# A nanobody against a Sphingobacteriaceae receiver domain

A helix-borne leucine, directly beside an aspartate, gave this acidic site a hydrophobic landmark. The target was a response regulator receiver domain-containing protein from Sphingobacteriaceae, and the binder was a 116-residue nanobody.

Target sequence: MKNSKKHKILVIEDDADVLATIESILTVKGFDVYTSSTGLDAMSLVEEKKPSLVITDIFLGDVDGRIICQSIKNNPQTSHIPIIIISGKPEIYNTIQHVGANDVVLKPFNHETLLQRVERQLCA

Starting binder: QLQLVESGGGLVQAGGSLRLSCTASGSYTIMGWFRQGPGKEREFVAWILASSGNTYYADSVKGRFTISRDNAKNTLYLQMNSLKSEDTAVYYCAAVEADPTRRVVWGKGTRVTVSS

Computed backbone of the complex, before any changes:
């Protein structure tokens, strides 16, 4: 039966250890995970893979994750996709809500916190 | 292996127009323009996707700049209209190589100076 489909999640993070950790957590839980370490290919991955959720860090070296958020939210074909921003700085939460992000998760995070936030966005 | 060559920079008066070009020597999934003004961090200007042709712009350039491409020439363009002094910057072309590498490649940049 085809009534059980994996949700596709795009994770954008330039820190290899954080990226691997998030990918592992989500894969073990049964999600289909796609990754970008630079953010520059993020919009091509969004269009190609059509994820149900995007998780992105803000500071991706050459790319600001807020620009990725704006690009997704300003395109009617992708604006429905929820976006979780991960950040090491709590004060940035107030600044980034204006780009249309759906949630912010502070680093460091434990596995249960990340999963609860992911599941909330996918079930809402 | 992917190489990017920018051209078209120069001096232009405020209110004027300029067109930048970036020729790619291979396959890519996305190309875009970034810029770095004097004393500023490099910032996003525009993206275009190879497969769909969909375009994305920074808010500061919407309505004034148009990104486009010529697939036959493997060339990316940035048409810049209604130029302002704050558009003064070195403009960089960037691309992501096609699968499986997805490596980021940067051009050397082309300088645009907007005089009042």
């Amino acid at each position: 039966m085809k009534n059980s489909k994996k949700h596709k999640i795009l994770v954008i993070e330039d820190d290899a250890d954080v990226l691997a950790t998030i990918e592992s957590i989500l894969t073990v839980k049964g999600f289909d995970v796609y990754t970008s370490s630079t953010g520059l290919d993020a919009m091509s991955l969004v269009e190609e893979k059509k994820p149900s959720l995007v998780i992105t860090d803000i500071f991706l070296g050459d790319v600001d994750g807020r620009i990725i958020c704006q690009s997704i939210k300003n395109n009617p074909q992708t604006s429905h996709i929820p976006i979780i921003i991960i950040s090491g700085k709590p004060e940035i939460y107030n600044t980034i809500q204006h780009v249309g992000a759906n949630d912010v998760v502070l680093k460091p995070f434990n596995h249960e916190t990340l999963l609860q936030r992911v599941e909330r966005q996918l079930c809402a | 292996q992917l190489q990017l060559v920018e051209s078209g920079g120069g001096l232009v008066q405020a209110g004027g127009s300029l067109r930048l070009s970036c020729t790619a020597s291979g396959s890519y999934t996305i190309m875009g323009w970034f810029r770095q003004g004097p004393g500023k961090e490099r910032e996003f200007v525009a993206w275009i996707l190879a497969s769909s042709g969909n375009t994305y712009y920074a808010d500061s350039v919407k309505g004034r700049f148009t990104i486009s491409r010529d697939n036959a020439k493997n060339t990316l363009y940035l048409q810049m209209n209604s130029l302002k002094s704050e558009d003064t910057a070195v403009y960089y072309c960037a691309a992501v190589e096609a699968d499986p590498t997805r490596r980021v490649v940067w051009g050397k940049g082309t300088r645009v100076t907007v005089s009042s």

Every structure and binding outcome here was a prediction drawn from a modelled interface, not a measurement. Numbering runs sequentially along each chain and follows no antibody scheme.

Initially, the binder's Phe34, Val96 and Val104 gathered around that leucine, Leu40, while its Arg42 and Arg102 paired with target Asp62 and Asp41. Each variant made replacements in the working design, the best binder up to that point.

## Ile30Val, Leu49Ile and Ser52Met

Against the starting design, this variant was predicted to lose on binding. Binder Leu49 had rested against target Met43, Ser44 and Glu47, and Ser52 had hydrogen-bonded to Glu47 with a side chain that methionine cannot imitate. No reliable pose emerged, and the three effects could not be separated.

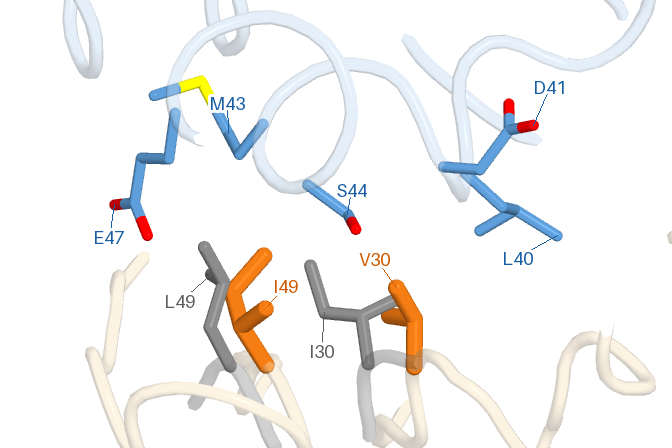
Leu49Ile and Ile30Val, old side chains gray and new ones orange, beside target Leu40, Met43, Ser44 and Glu47 in blue. The close-ups each come from a single predicted structure, whose polar contacts are dashed; the text counts only contacts that most of the models share.

## Leu49Lys and Ser52Leu

With Leu49Lys and Ser52Leu, the binder was predicted to bind more weakly than the working design. Lysine might have paired with target Glu47, but the variant could not be placed confidently. Losing leucine's packing or serine's hydroxyl may have mattered more.

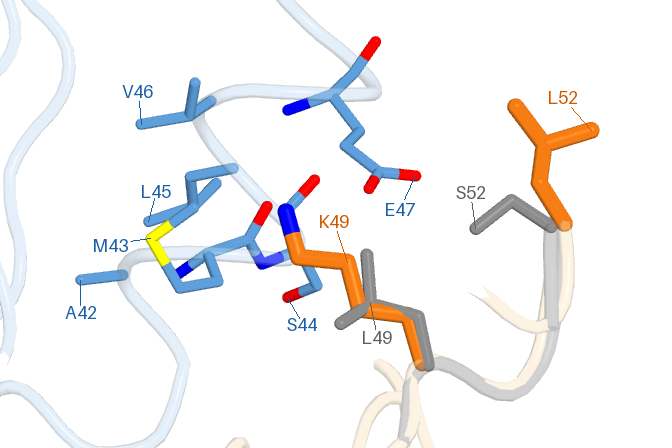
Leu49Lys and Ser52Leu, laid onto the earlier pose, near target Met43, Ser44 and Glu47.

## Arg102Tyr

The Arg102Tyr variant's affinity was estimated to be lower than the working design's. Arginine had formed a salt bridge with target Asp41 and leaned on Leu45. Tyrosine's placement was uncertain, but its lack of charge offered a plausible explanation.

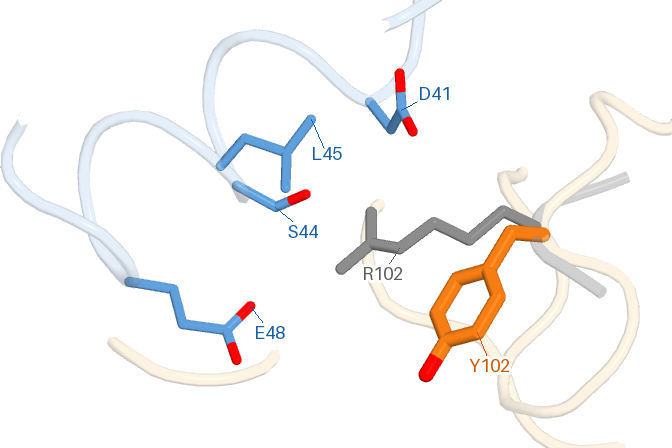
Arg102Tyr, laid onto the earlier pose, near target Asp41, Ser44, Leu45 and Glu48.

## Asn54Asp and Tyr56His

This pair was predicted to bind less well than the working design. Both original residues had hydrogen-bonded to target Glu47, and the tyrosine also contacted target Met43, Ser71 and Asn75. Without a dependable pose, repulsion between aspartate and Glu47 remained conjecture, as did a cost from histidine's shorter reach.

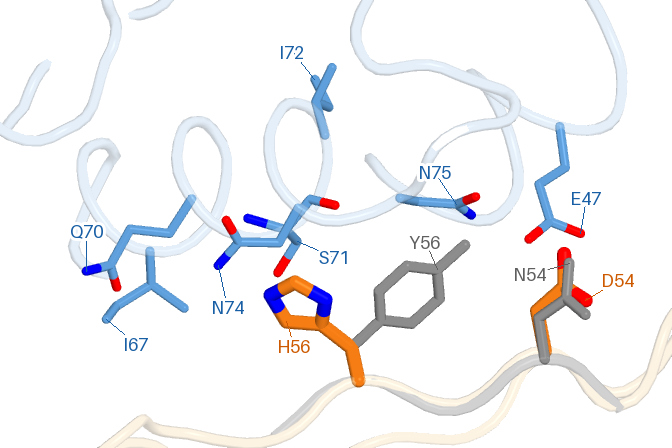
Tyr56His and Asn54Asp, laid onto the earlier pose, near target Glu47, Ser71 and Asn75.

## Val104Thr

With Val104Thr, the binder was predicted to bind far more strongly, and it became the working design. Valine had touched target Thr38 and Leu40, whereas threonine kept only Leu40. Binder Asn54 also lost its packing against target Glu47, and Tyr56 its hydrogen bond there. A similarly sized but more polar side chain may have suited this spot, although the contacts did not explain the gain.

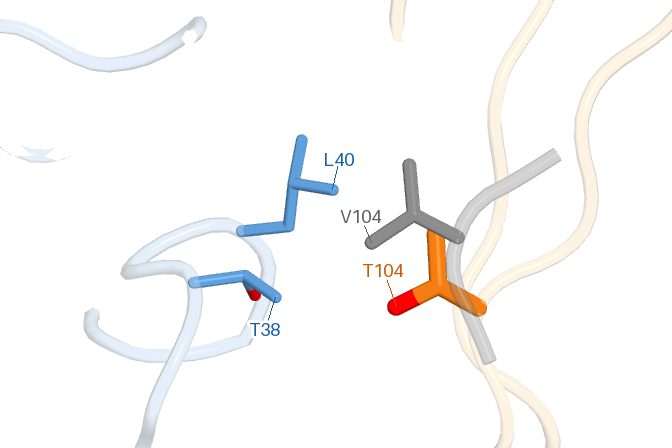
Val104Thr beside target Thr38 and Leu40.

## Thr29Tyr

The Thr29Tyr variant's estimated affinity fell below the working design's. A hydrogen bond to target Ser44 gave way to simple packing. Binder Ile30 and Trp47 gained contacts, but Tyr56 left target Met43, suggesting that the bulky ring shifted the fit.

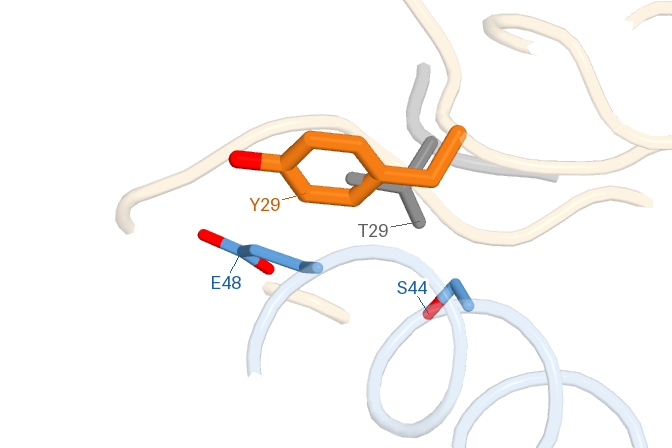
Thr29Tyr beside target Ser44 and Glu48.

## Ser52His and Arg102His

Against the working design, these replacements were expected to lose heavily on binding. Binder Arg102 had by now bridged target Asp41 and Glu48 and hydrogen-bonded to Ser44, while binder Ser52 engaged Glu47. Histidine, shorter than arginine and mostly neutral, probably could not serve both acids, though no trustworthy pose was available to check.

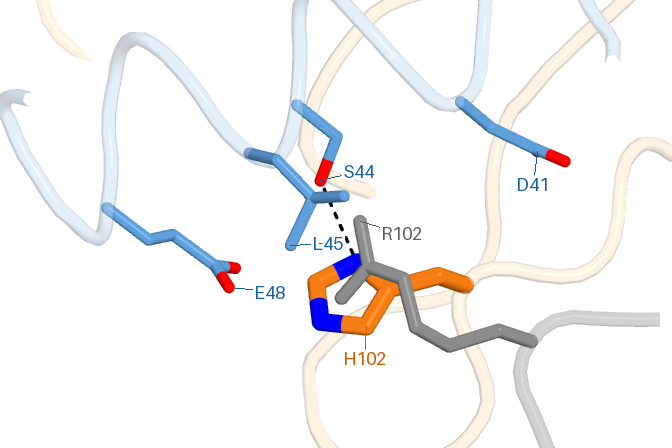
Arg102His beside target Asp41, Ser44, Leu45 and Glu48.

## Thr29Asn and Ser51Asn

Carrying both asparagines, the binder was predicted to bind more strongly and became the working design. Asn29 gave up the hydrogen bond to target Ser44, and position 51 still only grazed Glu47. Binder Ile30 gained packing against target Leu40, and Trp47 against Ser71, while Leu49 and Tyr56 withdrew from Met43. The benefit may have been indirect, and neither replacement could claim it alone.

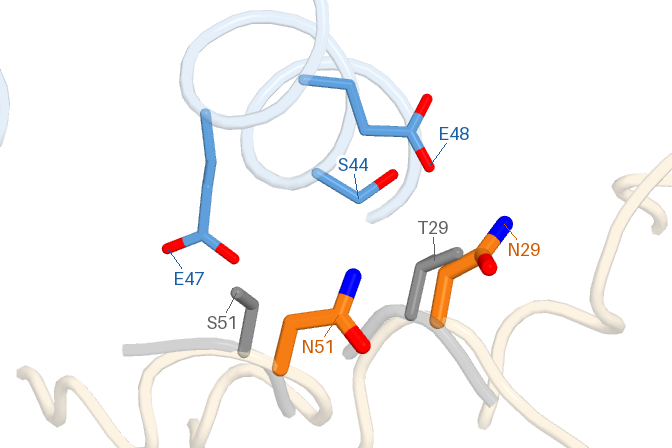
Thr29Asn and Ser51Asn beside target Ser44, Glu47 and Glu48.

## Leu49Ile

The Leu49Ile variant's affinity was estimated to be lower than the working design's. Isoleucine kept contact with target Glu47 but traded Ser44 for Met43. Binder Asn54 and Tyr56 actually gained hydrogen bonds, so the contacts left the decline unexplained.

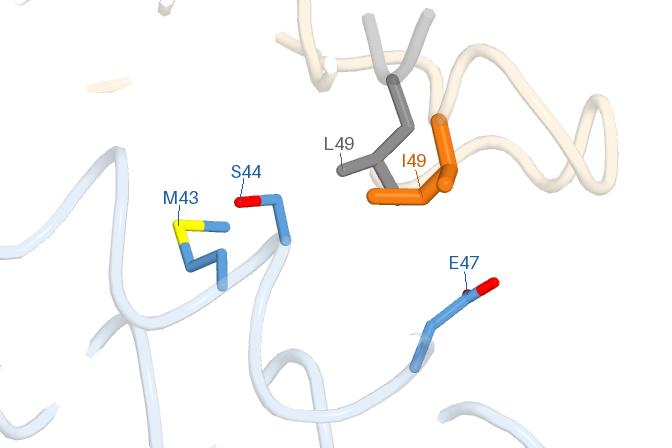
Leu49Ile beside target Met43, Ser44 and Glu47.

## Tyr56Lys and Arg102Asn

This pair was predicted to bind far less well than the working design. It removed both the ring lying against target Ile67, Gln70 and Ser71 and the charge bridging target Asp41 and Glu48. Either loss could have been responsible, and the model found no convincing arrangement.

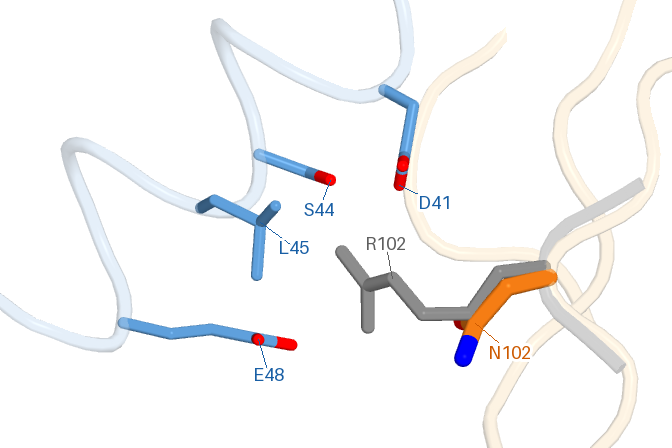
Arg102Asn, laid onto the earlier pose, near target Asp41, Ser44, Leu45 and Glu48.

## Thr104Leu

With Thr104Leu, predicted binding was far weaker than the working design's. Threonine had only brushed target Thr38, yet leucine left the complex without a credible pose. Alongside the valine result, this suggested a preference for a small, polar side chain.

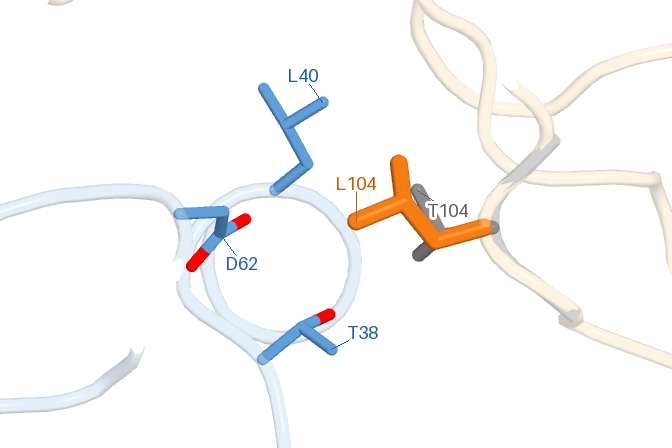
Thr104Leu, laid onto the earlier pose, near target Thr38, Leu40 and Asp62.

## Ile30Leu

The Ile30Leu variant's estimated affinity was far below the working design's. Isoleucine had nestled against target Leu40 and Ser44, whereas leucine made no lasting contact. Binder Trp47 also lost target Ser71, amid other shifts. Because the two side chains are isomers, branching geometry was the probable cause.

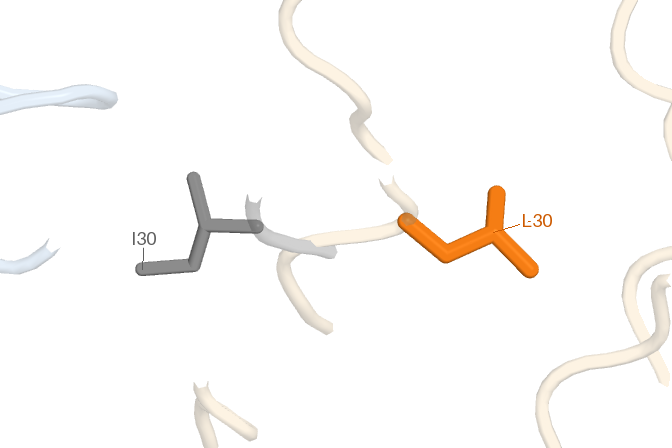
Ile30Leu, with the old binder laid onto the new pose and no target residue near enough to draw.

## Leu49Lys, Tyr56Glu and Val96Ser

Against the working design, this trio lost on predicted binding by a wide margin. Three packing side chains became charged or polar, including Val96, which had covered target Leu40 and Asp41. The pose was unresolved, but lost hydrophobic surface was a reasonable collective explanation.

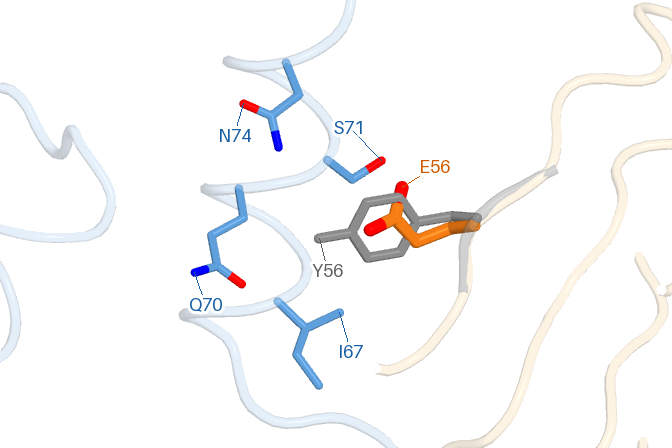
Tyr56Glu, laid onto the earlier pose, near target Ile67, Gln70, Ser71 and Asn74.

## Trp47Tyr

With Trp47Tyr, the binder was expected to bind far more weakly than the working design. Tryptophan had spanned target Leu40, Met43, Val63, Ile67 and Ser71. Tyrosine could not be positioned reliably, and its smaller ring probably covered too little of this largely hydrophobic patch.

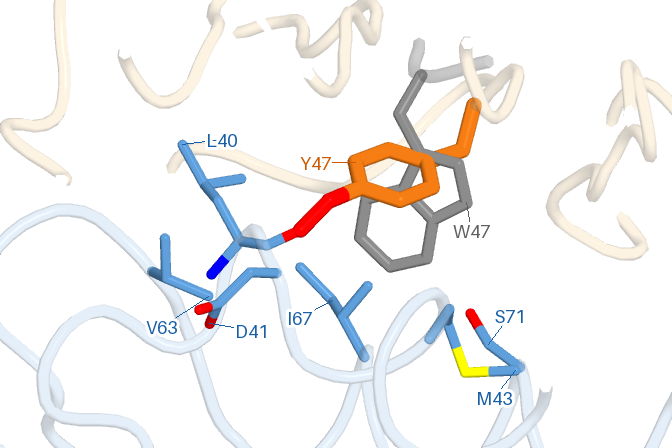
Trp47Tyr beside target Leu40, Met43, Val63, Ile67 and Ser71.

## Asn29Thr and Ile30Thr

This variant's affinity was estimated to be far lower than the working design's. Binder position 29 remained at the fringe, while Thr30 kept target Leu40 but lost Ser44. Binder Trp47 again parted from target Ser71. The resemblance to Ile30Leu pointed toward position 30, without isolating it.

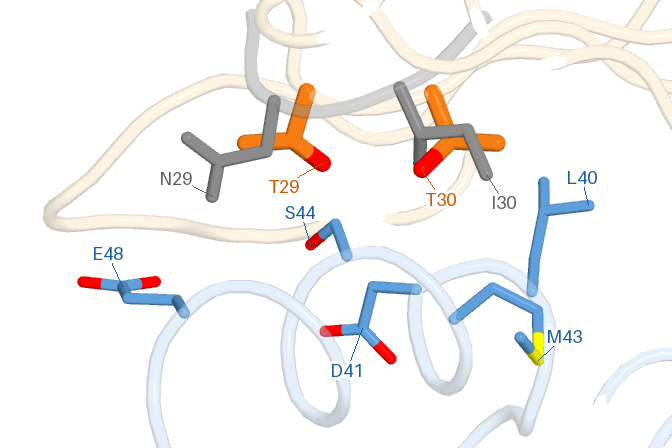
Ile30Thr and Asn29Thr beside target Leu40, Asp41, Ser44 and Glu48.

## Asn29Thr, Leu49Ile and Asn54Tyr

Against the working design, these replacements were predicted to win on binding, and all were kept. Thr29 regained its hydrogen bond to target Ser44, and Ile49 touched only Glu47. Where Asn54 had scarcely reached the target, Tyr54 hydrogen-bonded to the Ser71 backbone and lay against Asn75. Binder Trp47 added a hydrogen bond to Ser71, while Phe44 and Tyr56 reached target Val63 and Asn74, respectively. Since Leu49Ile alone had been unfavorable, tyrosine's reach was an attractive explanation, though unproven.

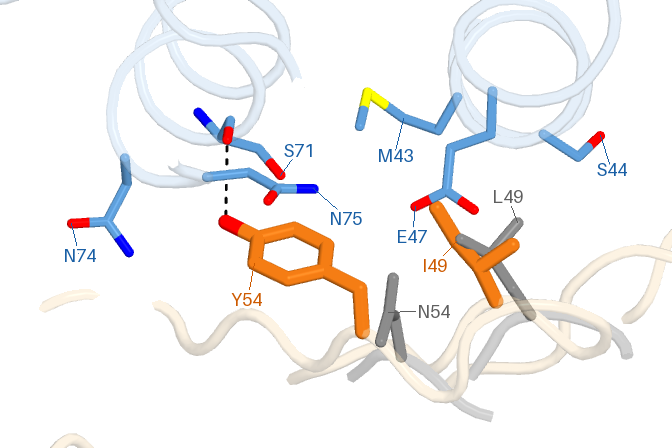
Asn54Tyr and Leu49Ile beside target Glu47, Ser71, Asn74 and Asn75.

## The resulting design

That last variant ranked best overall, with predicted binding far stronger than the starting design's. Its net replacements were Leu49Ile, Ser51Asn, Asn54Tyr and Val104Thr.

Final binder: QLQLVESGGGLVQAGGSLRLSCTASGSYTIMGWFRQGPGKEREFVAWIIANSGYTYYADSVKGRFTISRDNAKNTLYLQMNSLKSEDTAVYYCAAVEADPTRRTVWGKGTRVTVSS

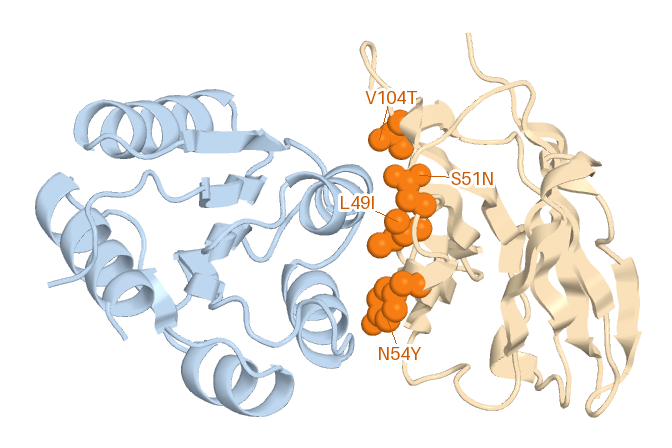
The whole final complex, target pale blue and binder pale orange, with side chains that differ from the start as orange spheres.

## What this target wanted

The predictions favored a closely fitted hydrophobic center: binder Trp47 across the patch from target Leu40 to Ile67, with Ile30, Phe34 and Val96 around Leu40. Even the conservative Trp47Tyr and Ile30Leu were costly. At binder position 104, small, polar threonine was preferred to valine or leucine.

Along the acidic helix, they favored binder Arg102 between target Asp41 and Glu48, and a compact polar residue over tyrosine at binder position 29. Around target Ser71, the best model placed tyrosines at binder positions 54 and 56. Variants that removed the binder's Ser52, or put charges at 49, 54 or 56, were all predicted to bind more weakly, although those warnings rested on combined replacements.